The surface this binder covers belongs to a Tachylectin 2 domain-containing protein from Pelobates. It includes a tyrosine and a valine on a short helix, neighbouring loops that carry asparagines, a lysine and another valine, and an oppositely charged pair of residues on strands. The binder is a 77-residue miniprotein that meets this surface with three helices.

Target sequence: MAPIHTLRVSPLRGVFAADPGSCYITDTLLFAVNGNVARVGLPPNDPLDGFDARSKTVGKLNHVSKFAFNPEGVLFAVHSTELFAGAMPSDPNLDWFSNAKRVGKTNWDGLKFLFFDPNGILYAVTKKGEFYKGPASSSENVSWLYVQATKIGTGGWNEFDALFFDPKGILYAVTSDDKLVMRSPPTKPYDNWLGSSTTIGNGGWCILTHFMAFSPEFDLWCVDSKNGNIYKG

Starting binder: MTQDELAEIAQTILKKVAALLQIATDPDLRDALEELSDFLVAISDDVVTIDKNGVLHFSAEYFRRRAKGQRERAARR

In silico complex, binder last:
């Protein structure tokens, strides 16, 4: 049985360019980290098709706990308490953290969710259930959480099993009672977001919450929490 | 004073410290501002807490953060 994979949908589409002035993007690339090894490849087309066999090693993310790409393809990744930012890994023998810029010093391991909207706004949910948004962190000398971010939820946000945006900026959540809901993101900390959300799925979602993300083409990609199998919806 | 009230004060001060760090160039001043910022973040994270008698309690995590910050600031000199 293959180890459990951490998978993220790359914002970079497949690029089939012969020169700098010619670029055609036709496919979603998947970015995954397994055993600190980062791989990029096309999504599997067949349930028996292994991502590892069809992907290319692009680097190492030693001891990464969370990562996300902004819409421009910049990788943000958490190591220990710290947040780092840099270009997509491109050297299979290099620890990406060695050349990345530290953009946060403390408390980044205190997050349950870390993700971007389509406009490059960073969203984070703390393990205590608070919800924040702000510009992407760019200076380690300024606390993102307490200085740059705006609180948009006071508690309970850690009770969701998954949170993610679609390409139009609609926020999706998987609830603890196995529902998929959606609404525009909250703007104020006391909004009843869940109560005003639209339920679009009533069962079967909790087993898919290891990873859930939309591709730029509006394909919903999911990873099963128990076996690591990849699903497309 | 409650922990929440202390954290609100700490976050107000943090915004001022961040503004000073944008303009401060003296390395000794920058080191002092960073150390102050680290302390105020620790309050906001409940790593430094205040009890019902107004006494501050510093966790082992606070001392780990402080030692790391001191090493990093020393190394860049």
């Amino acid at each position: 049985m293959a180890p459990i994979h951490t998978l993220r949908v790359s914002p970079l589409r497949g690029v089939f360019a012969a020169d700098p002035g010619s670029c055609y993007i036709t496919d979603t690339l998947l970015f995954a980290v397994n055993g600190n090894v980062a791989r990029v490849g096309l999504p599997p087309n067949d349930p028996l098709d292994g991502f590892d066999a069809r992907s290319k090693t692009v680097g190492k993310l030693n001891h990464v706990s969370k990562f996300a790409f902004n819409p421009e393809g910049v990788l943000f990744a958490v190591h220990s308490t710290e947040l780092f930012a840099g270009a997509m890994p491109s050297d299979p023998n290099l620890d990406w953290f060695s050349n990345a810029k530290r953009v946060g010093k403390t408390n980044w391991d205190g997050l349950k969710f870390l993700f971007f909207d389509p406009n490059g706004i960073l969203y984070a949910v703390t393990k205590k259930g608070e919800f924040y948004k702000g510009p992407a962190s760019s200076s380690e000398n300024v606390s993102w959480l307490y200085v740059q971010a705006t609180k948009i939820g006071t508690g309970g946000w850690n009770e969701f099993d998954a949170l993610f945006f679609d390409p139009k900026g609609i926020l999706y959540a998987v609830t603890s009672d196995d529902k998929l809901v959606m609404r525009s993101p909250p703007t104020k900390p006391y909004d009843n977001w869940l109560g005003s959300s639209t339920t679009i799925g009533n069962g079967g979602w909790c087993i898919l919450t290891h990873f859930m993300a939309f591709s730029p083409e509006f394909d919903l990609w999911c990873v099963d929490s128990k076996n690591g199998n990849i699903y497309k919806g | 004073m409650t922990q929440d009230e202390l954290a609100e004060i700490a976050q107000t001060i943090l915004k001022k410290v961040a503004a000073l760090l944008q303009i401060a160039t003296d390395p000794d001043l920058r080191d002092a501002l960073e150390e102050l910022s680290d302390f105020l973040v620790a309050i906001s994270d409940d790593v430094v807490t205040i009890d019902k008698n107004g006494v501050l309690h510093f966790s082992a995590e606070y001392f780990r953060r402080r030692a790391k910050g001191q090493r990093e600031r020393a190394a860049r000199r």

All structures here are computed, and every verdict on binding is a prediction drawn from a modelled interface, with nothing measured.

At the start, the binder's first helix lies against the target's Val142, Tyr146 and Val147. The second also touches Tyr146 and reaches Lys105 and Asn107, while the third faces Glu82, Arg102 and Thr106. Each variant is built on the working design, meaning the best so far, and is compared with it. Mutations always refer to the binder and carry forward only if the variant improves on that design.

Under the Leu21Lys/Lys68Leu variant, interaction with the target is predicted to be disfavoured. Lys21, on the first helix, gains a hydrogen bond to the backbone of the target's Asn141, which leucine only grazed. But uncharged Leu68, on the third helix, cannot keep the salt bridge to the target's Glu82, and the binder's Asp38 loses its bridge to Lys105. These losses, along with reduced packing on the target's valines, probably outweigh the gain.

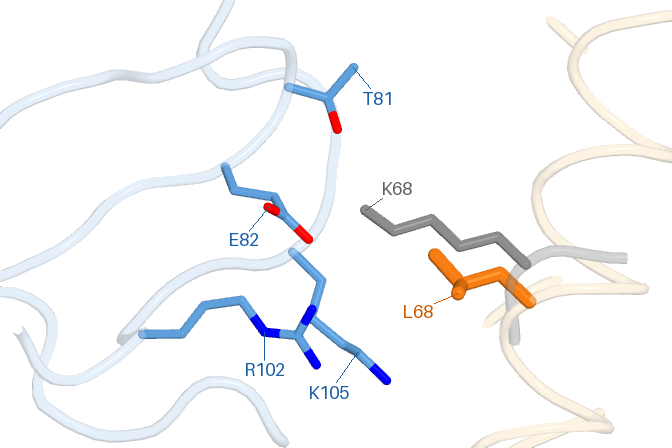
Lys68Leu near the target's Glu82, Arg102 and Lys105, with the old side chain in gray, the new one in orange and target residues in blue. Here and below, any dashes link polar atoms that lie close in one sampled model; the discussion ignores those that don't recur across predictions.

For Gln11Ile/Asp45Leu, predicted affinity falls sharply, and the model cannot place the binder with confidence. Gln11, on the first helix, had rested on the target's Tyr146, while Asp45, on the second, hydrogen-bonded to both Tyr146 and Asn107. A leucine side chain cannot make those bonds, though either mutation could be responsible.

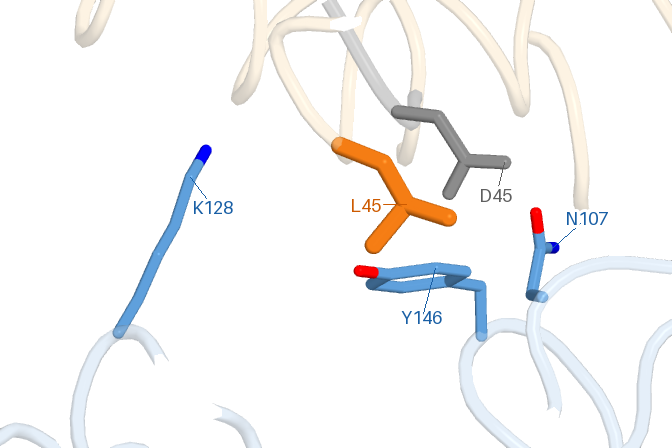
Asp45Leu with the target's Asn107, Lys128 and Tyr146.

Modelling suggests that with Gln11Lys/Val41Ala/Glu72Ala the binder loses much of its affinity, again with no reliable pose. Gln11 and the second helix's Val41 both packed on the target's Tyr146, and the third helix's Glu72 paired with Arg102. Alanine offers less packing surface and no charge, so two parts of the interface may suffer at once.

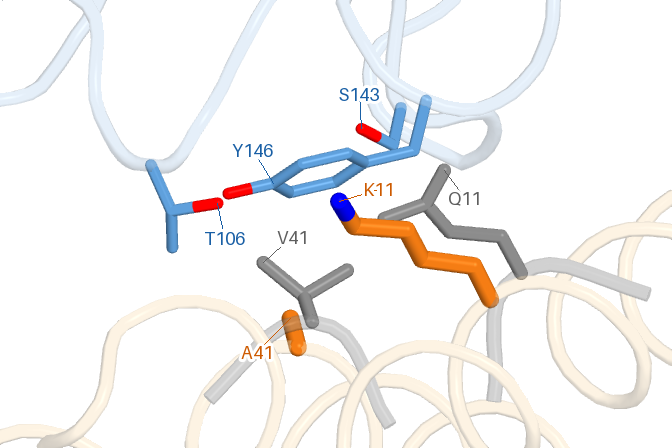
Val41Ala and Gln11Lys with the target's Thr106, Ser143 and Tyr146.

Our model suggests that Gln11Met/Glu34Asn/Asp46Glu severely hinders recognition of the target. Methionine removes the amide beside the target's Tyr146, the second helix's Glu34 had only brushed Asn141, and glutamate lengthens a loop residue that paired with Lys128. No trustworthy complex emerges to separate these effects, although Gln11 is a suspect shared with the previous two variants.

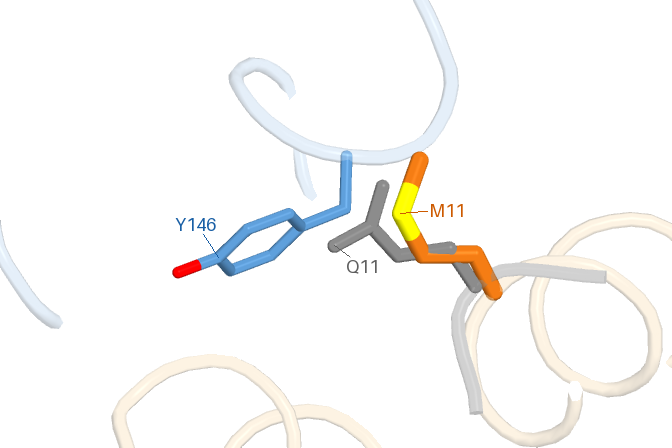
Gln11Met beside the target's Tyr146.

According to the prediction, Ser44Leu makes the binder better at holding the target. This second-helix position keeps its backbone hydrogen bond and its packing with the target's Tyr146, and leucine plausibly covers the aromatic ring better than little serine could. On the binder's first helix, Gln11 trades packing for a hydrogen bond to the Tyr146 backbone, and Leu14 settles against Val147. This becomes the working design.

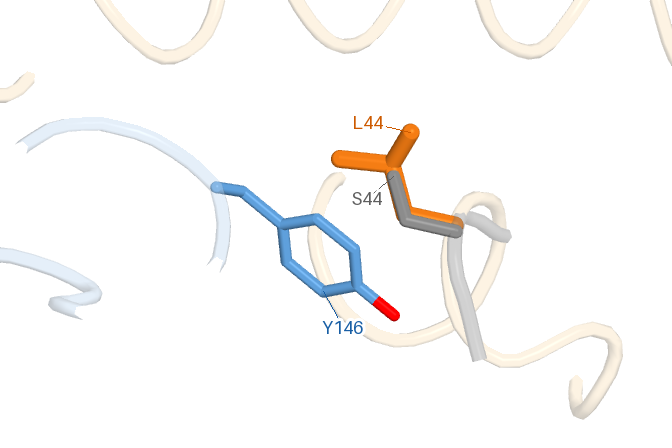
Ser44Leu beside the target's Tyr146.

The predicted effect of Leu14Ile/Glu34Asn/Lys68Asp is that binding gets much weaker. Leu14 packed on the target's Tyr146 and Val147, whereas isoleucine, branching closer to the backbone, reaches only the valine. Asn34 skims Asn141 much as glutamate did. Asp68 gives up the salt bridge to the target's Glu82, whose charge it now shares, so both packing and charge pairing may contribute.

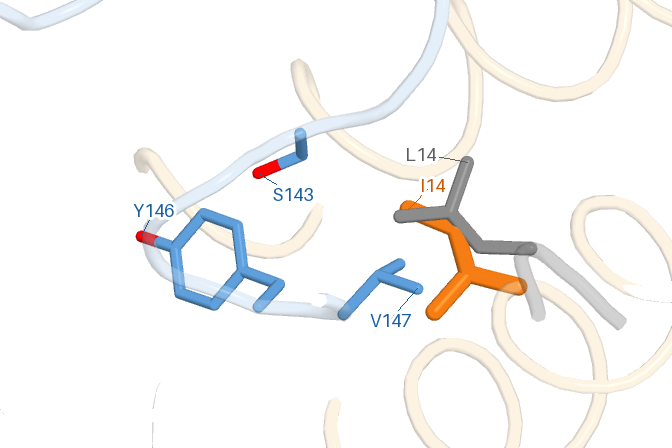
Leu14Ile with the target's Ser143, Tyr146 and Val147.

With Leu14Gln/Arg30Tyr, the modelled interaction is strongly disfavoured. Gln14 leaves the target's Tyr146 and Val147 to hydrogen-bond with the Asn141 backbone. Tyr30, on the second helix, bonds to Asn141 too, where arginine made only a glancing contact. The binder's Glu34 pairs with the target's Lys105 but also nears the like-charged Glu140. The new polar contacts seem a poor exchange for leucine's hydrophobic packing.

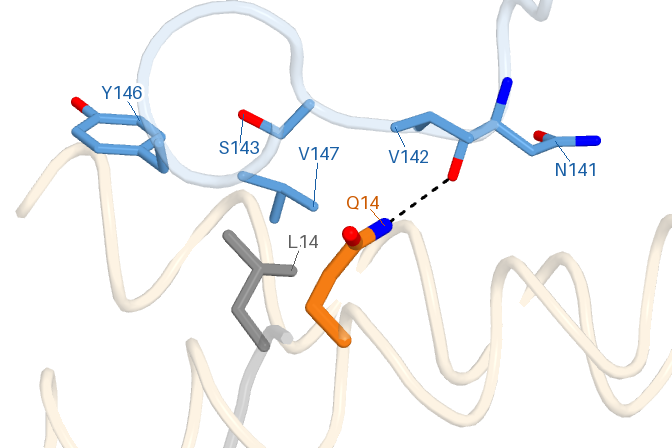
Leu14Gln with the target's Asn141, Val142, Tyr146 and Val147.

For Asp45Gly/Lys68Tyr, expected affinity drops steeply and the binder's position becomes uncertain. Glycine removes the side chain that bonded to the target's Asn107 and Tyr146, and it may loosen the helix. Tyrosine lacks the positive charge that paired with the target's Glu82. Either loss could matter.

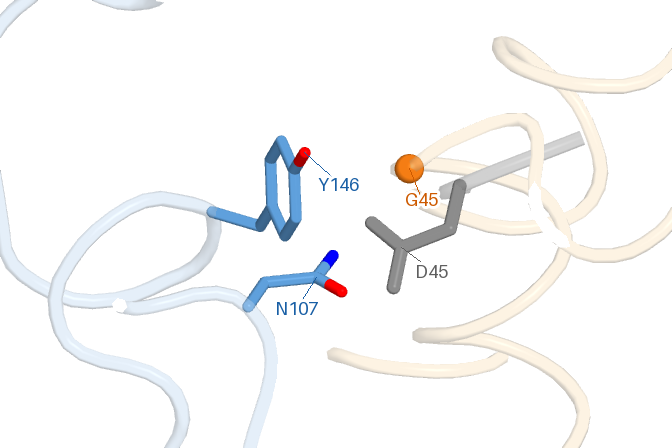
Asp45Gly with the target's Asn107 and Tyr146.

Upon Ala18Leu/Asp45His/Lys68His, modelling suggests a large loss of affinity, and no dependable pose is found. Ala18, on the first helix, sat against the target's Val142 and Val147, where leucine may be too bulky. The histidines are unlikely to reproduce either aspartate's hydrogen bonds or lysine's salt bridge.

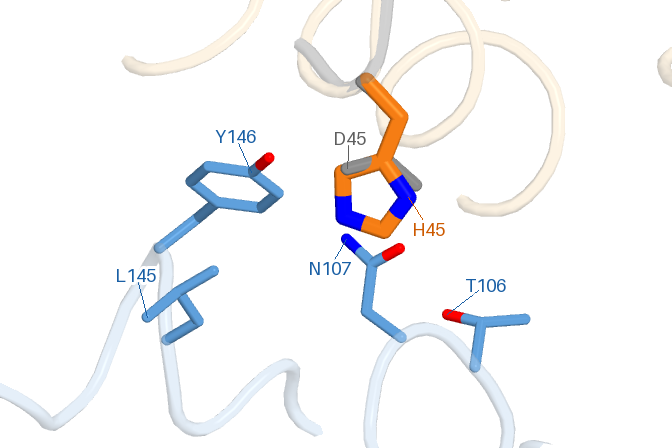
Asp45His, with the variant laid onto the earlier design's pose, near the target's Thr106, Asn107 and Tyr146.

The model indicates that Asp45Glu/Arg65Ile hinders recognition. Glu45 still bonds to the target's Tyr146 but merely packs on Asn107, and the binder's Leu44 loses its backbone bond to the tyrosine. Ile65, on the third helix, gives up arginine's light touch on the target's Thr106 and Asn107. The longer acid may upset the local geometry even though it keeps the charge.

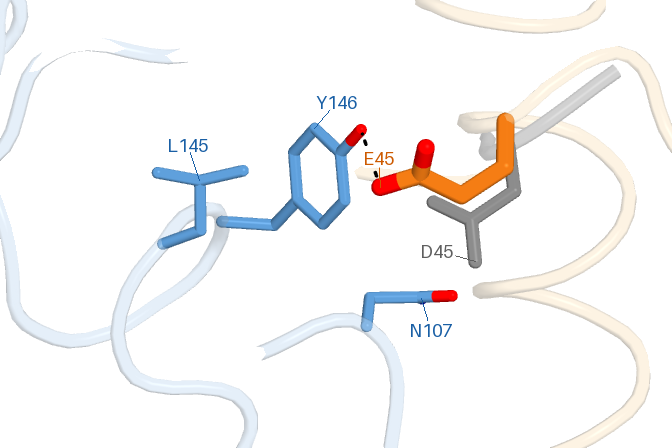
Asp45Glu with the target's Asn107, Leu145 and Tyr146.

Ala18Ser/Val55Lys is predicted to make the binder better at holding the target. Ser18 packs on the target's Val142 and Val147 just as alanine did, while position 55, on a binder strand, has no lasting target contact before or after. The contacts do not explain the gain, and both mutations enter the working design.

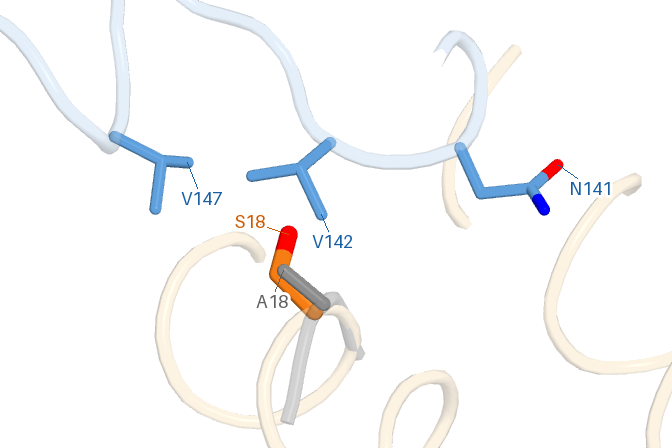
Ala18Ser with the target's Asn141, Val142 and Val147.

Leu21Pro/Glu34Thr/Glu72Asp is expected to weaken binding. Pro21 loses leucine's faint contact with the target's Asn141, and Thr34 grazes Lys105 instead of Asn141. Asp72 keeps both the salt bridge to the target's Arg102 and the unfavourable proximity to Glu82. With so little lost at the interface, proline's tendency to disrupt a helix is a plausible cause.

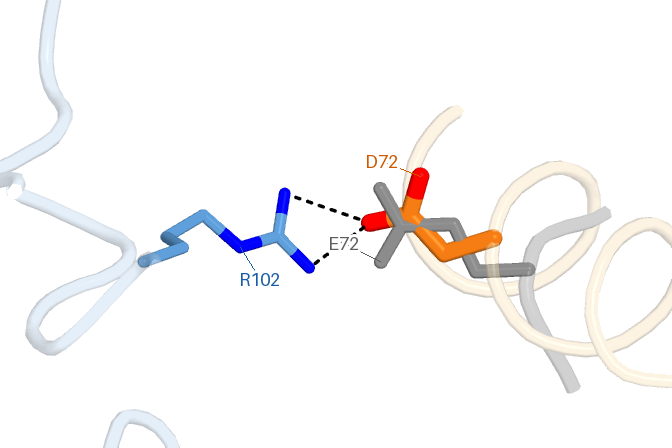
Glu72Asp beside the target's Arg102.

Under Leu14Gln/Lys68Arg, interaction is expected to be heavily disfavoured. Arg68 behaves like lysine, pairing with the target's Glu82 while sitting near the like-charged Arg102. Gln14 only brushes the target's Asn141, Ser143 and Val147, where leucine packed on the valine. This echoes the earlier Leu14Gln variant and points toward position 14.

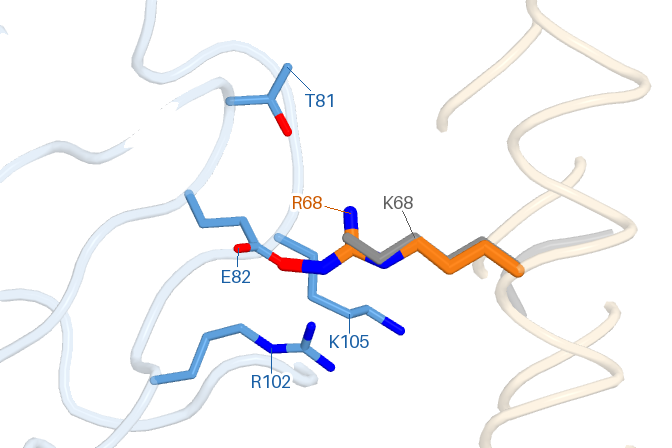
Lys68Arg with the target's Thr81, Glu82, Arg102 and Lys105.

For Ser18Thr/Arg30Leu/Phe63Asn, predicted affinity rises. Thr18 keeps the packing on the target's Val142 and Val147, and its extra methyl group may suit those nonpolar neighbours. Leu30 drops arginine's marginal contact with Asn141, and position 63, on the third helix, has no stable target contact in either form. No single mutation can be credited, and all three join the working design.

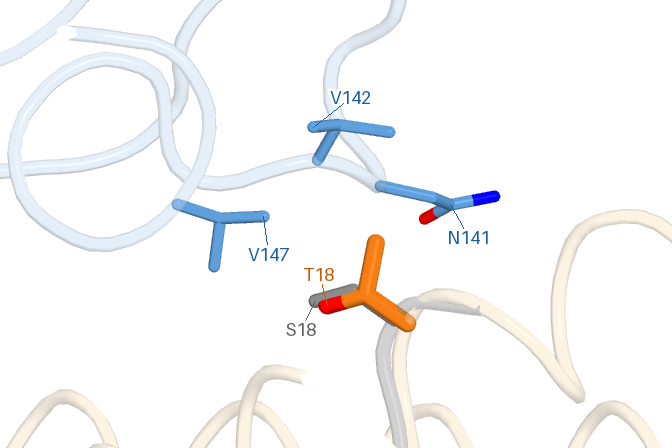
Ser18Thr with the target's Asn141, Val142 and Val147.

Modelling suggests that Leu21Ala/Asp45Asn/Glu72Asp costs the binder much of its affinity. Ala21 no longer reaches the target's Asn141, while Asp72 still pairs with Arg102. Asn45 keeps the hydrogen bond to the target's Tyr146 but loses its packing there and its bond to Asn107, and the binder's Lys15 leaves Val147. New salt bridges to the target's Lys105 and Lys128 apparently cannot compensate.

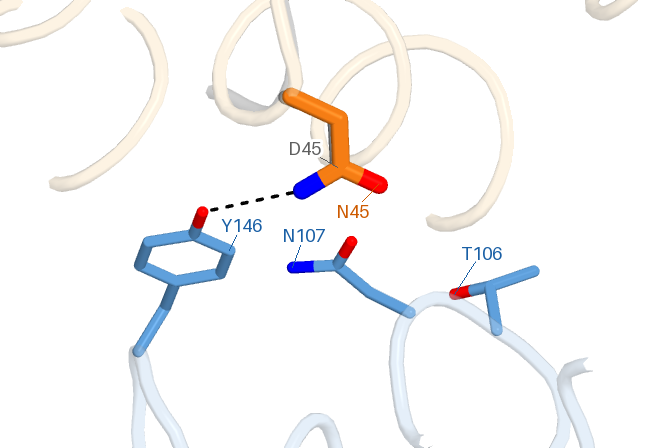
Asp45Asn with the target's Thr106, Asn107 and Tyr146.

Our model suggests that Leu21Lys has no real effect on recognition, so it is not kept. Lysine packs on the target's Asn141 and bonds to its backbone, improving on leucine's passing touch, and the binder's Glu34 and Asp46 gain salt bridges to Lys105 and Lys128. Such bonds may be worth little where water competes for them. The result also implicates Lys68Leu in the first variant's loss, although the working design has since changed.

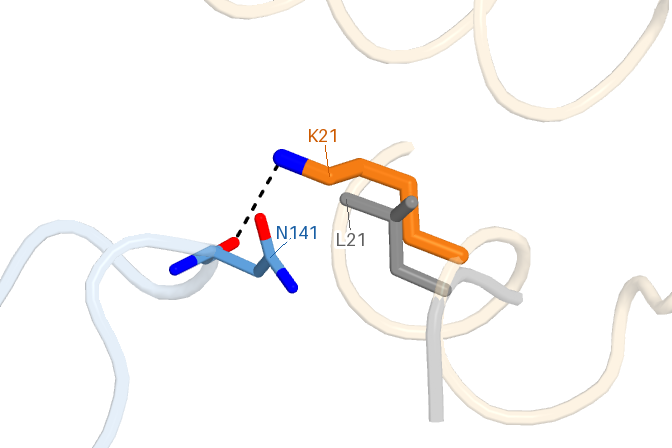
Leu21Lys beside the target's Asn141.

According to the prediction, Leu14Lys/Asp38Glu/Asp45Glu makes the binder far worse at holding the target, leaving no credible pose. Lysine puts a charge where leucine packed on the target's Val147. The glutamates lengthen two second-helix acids, one that paired with the target's Lys105 and one that bonded to Asn107 and Tyr146. Earlier variants cast suspicion on positions 14 and 45.

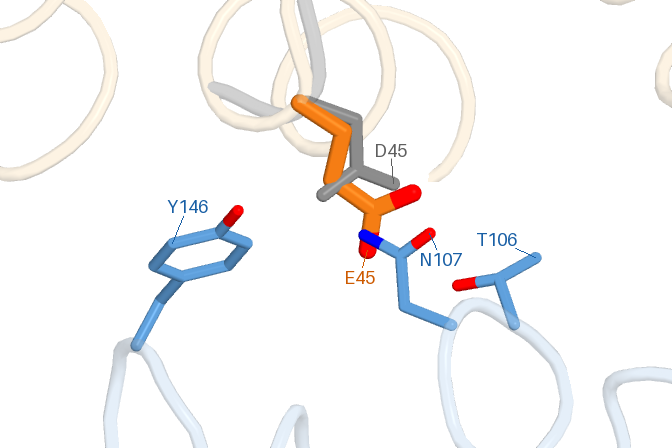
Asp45Glu, with the variant laid onto the earlier design's pose, near the target's Thr106, Asn107 and Tyr146.

The computed effect of Asp38Glu/Arg65Leu is that binding gets neither stronger nor weaker, and the working design stands. Glu38 preserves the salt bridge to the target's Lys105, and Leu65 packs on Thr106 as arginine did. Position 38 seems to accept either acid, and the threonine contact apparently needs no charge.

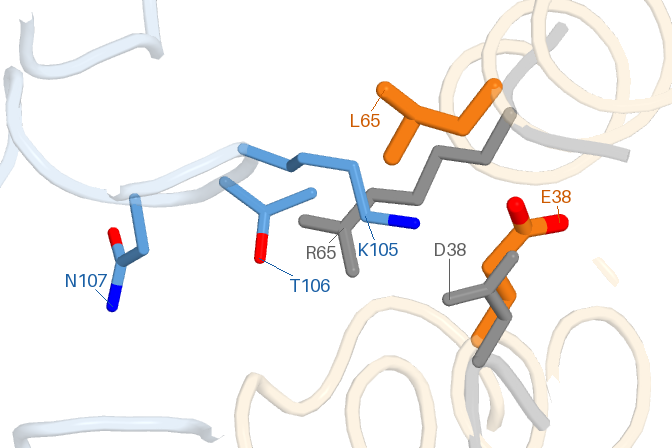
Arg65Leu and Asp38Glu with the target's Lys105, Thr106 and Asn107.

The best design overall therefore carries Ala18Thr/Arg30Leu/Ser44Leu/Val55Lys/Phe63Asn relative to the start. It is predicted to bind far better than the starting binder, with a confidently modelled interface.

Final binder: MTQDELAEIAQTILKKVTALLQIATDPDLLDALEELSDFLVAILDDVVTIDKNGKLHFSAEYNRRRAKGQRERAARR

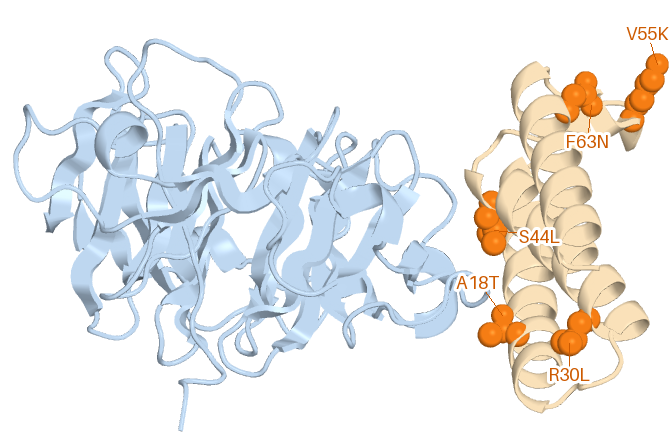
The final complex, with the target in pale blue, the binder in pale orange and side chains that differ from the start as orange spheres.

The predictions favour a binder built around the target's Tyr146 and neighbouring valines. That means leucine at binder position 44, the only gain traced to a single mutation, with Val41 also on the tyrosine, Leu14 and Lys15 on Val147, and a compact residue such as threonine at 18. Around this patch they favour Gln11 bonding to the Tyr146 backbone and Asp45 linking Tyr146 with Asn107. Farther out, they favour acids at binder positions 38 and 72, facing the target's Lys105 and Arg102, and lysine at 68, facing Glu82. Position 65 appears to accept either arginine or leucine.

The changes to avoid are polar or charged residues at 14, replacements for Gln11 or Asp45, loss of the positive charge at 68, and proline in the first helix, though all of these were tested only alongside other mutations. Extra hydrogen bonds to the target's Asn141 bring no predicted gain, so the modelled interface is better served by preserving the packing and hydrogen bonds around Tyr146.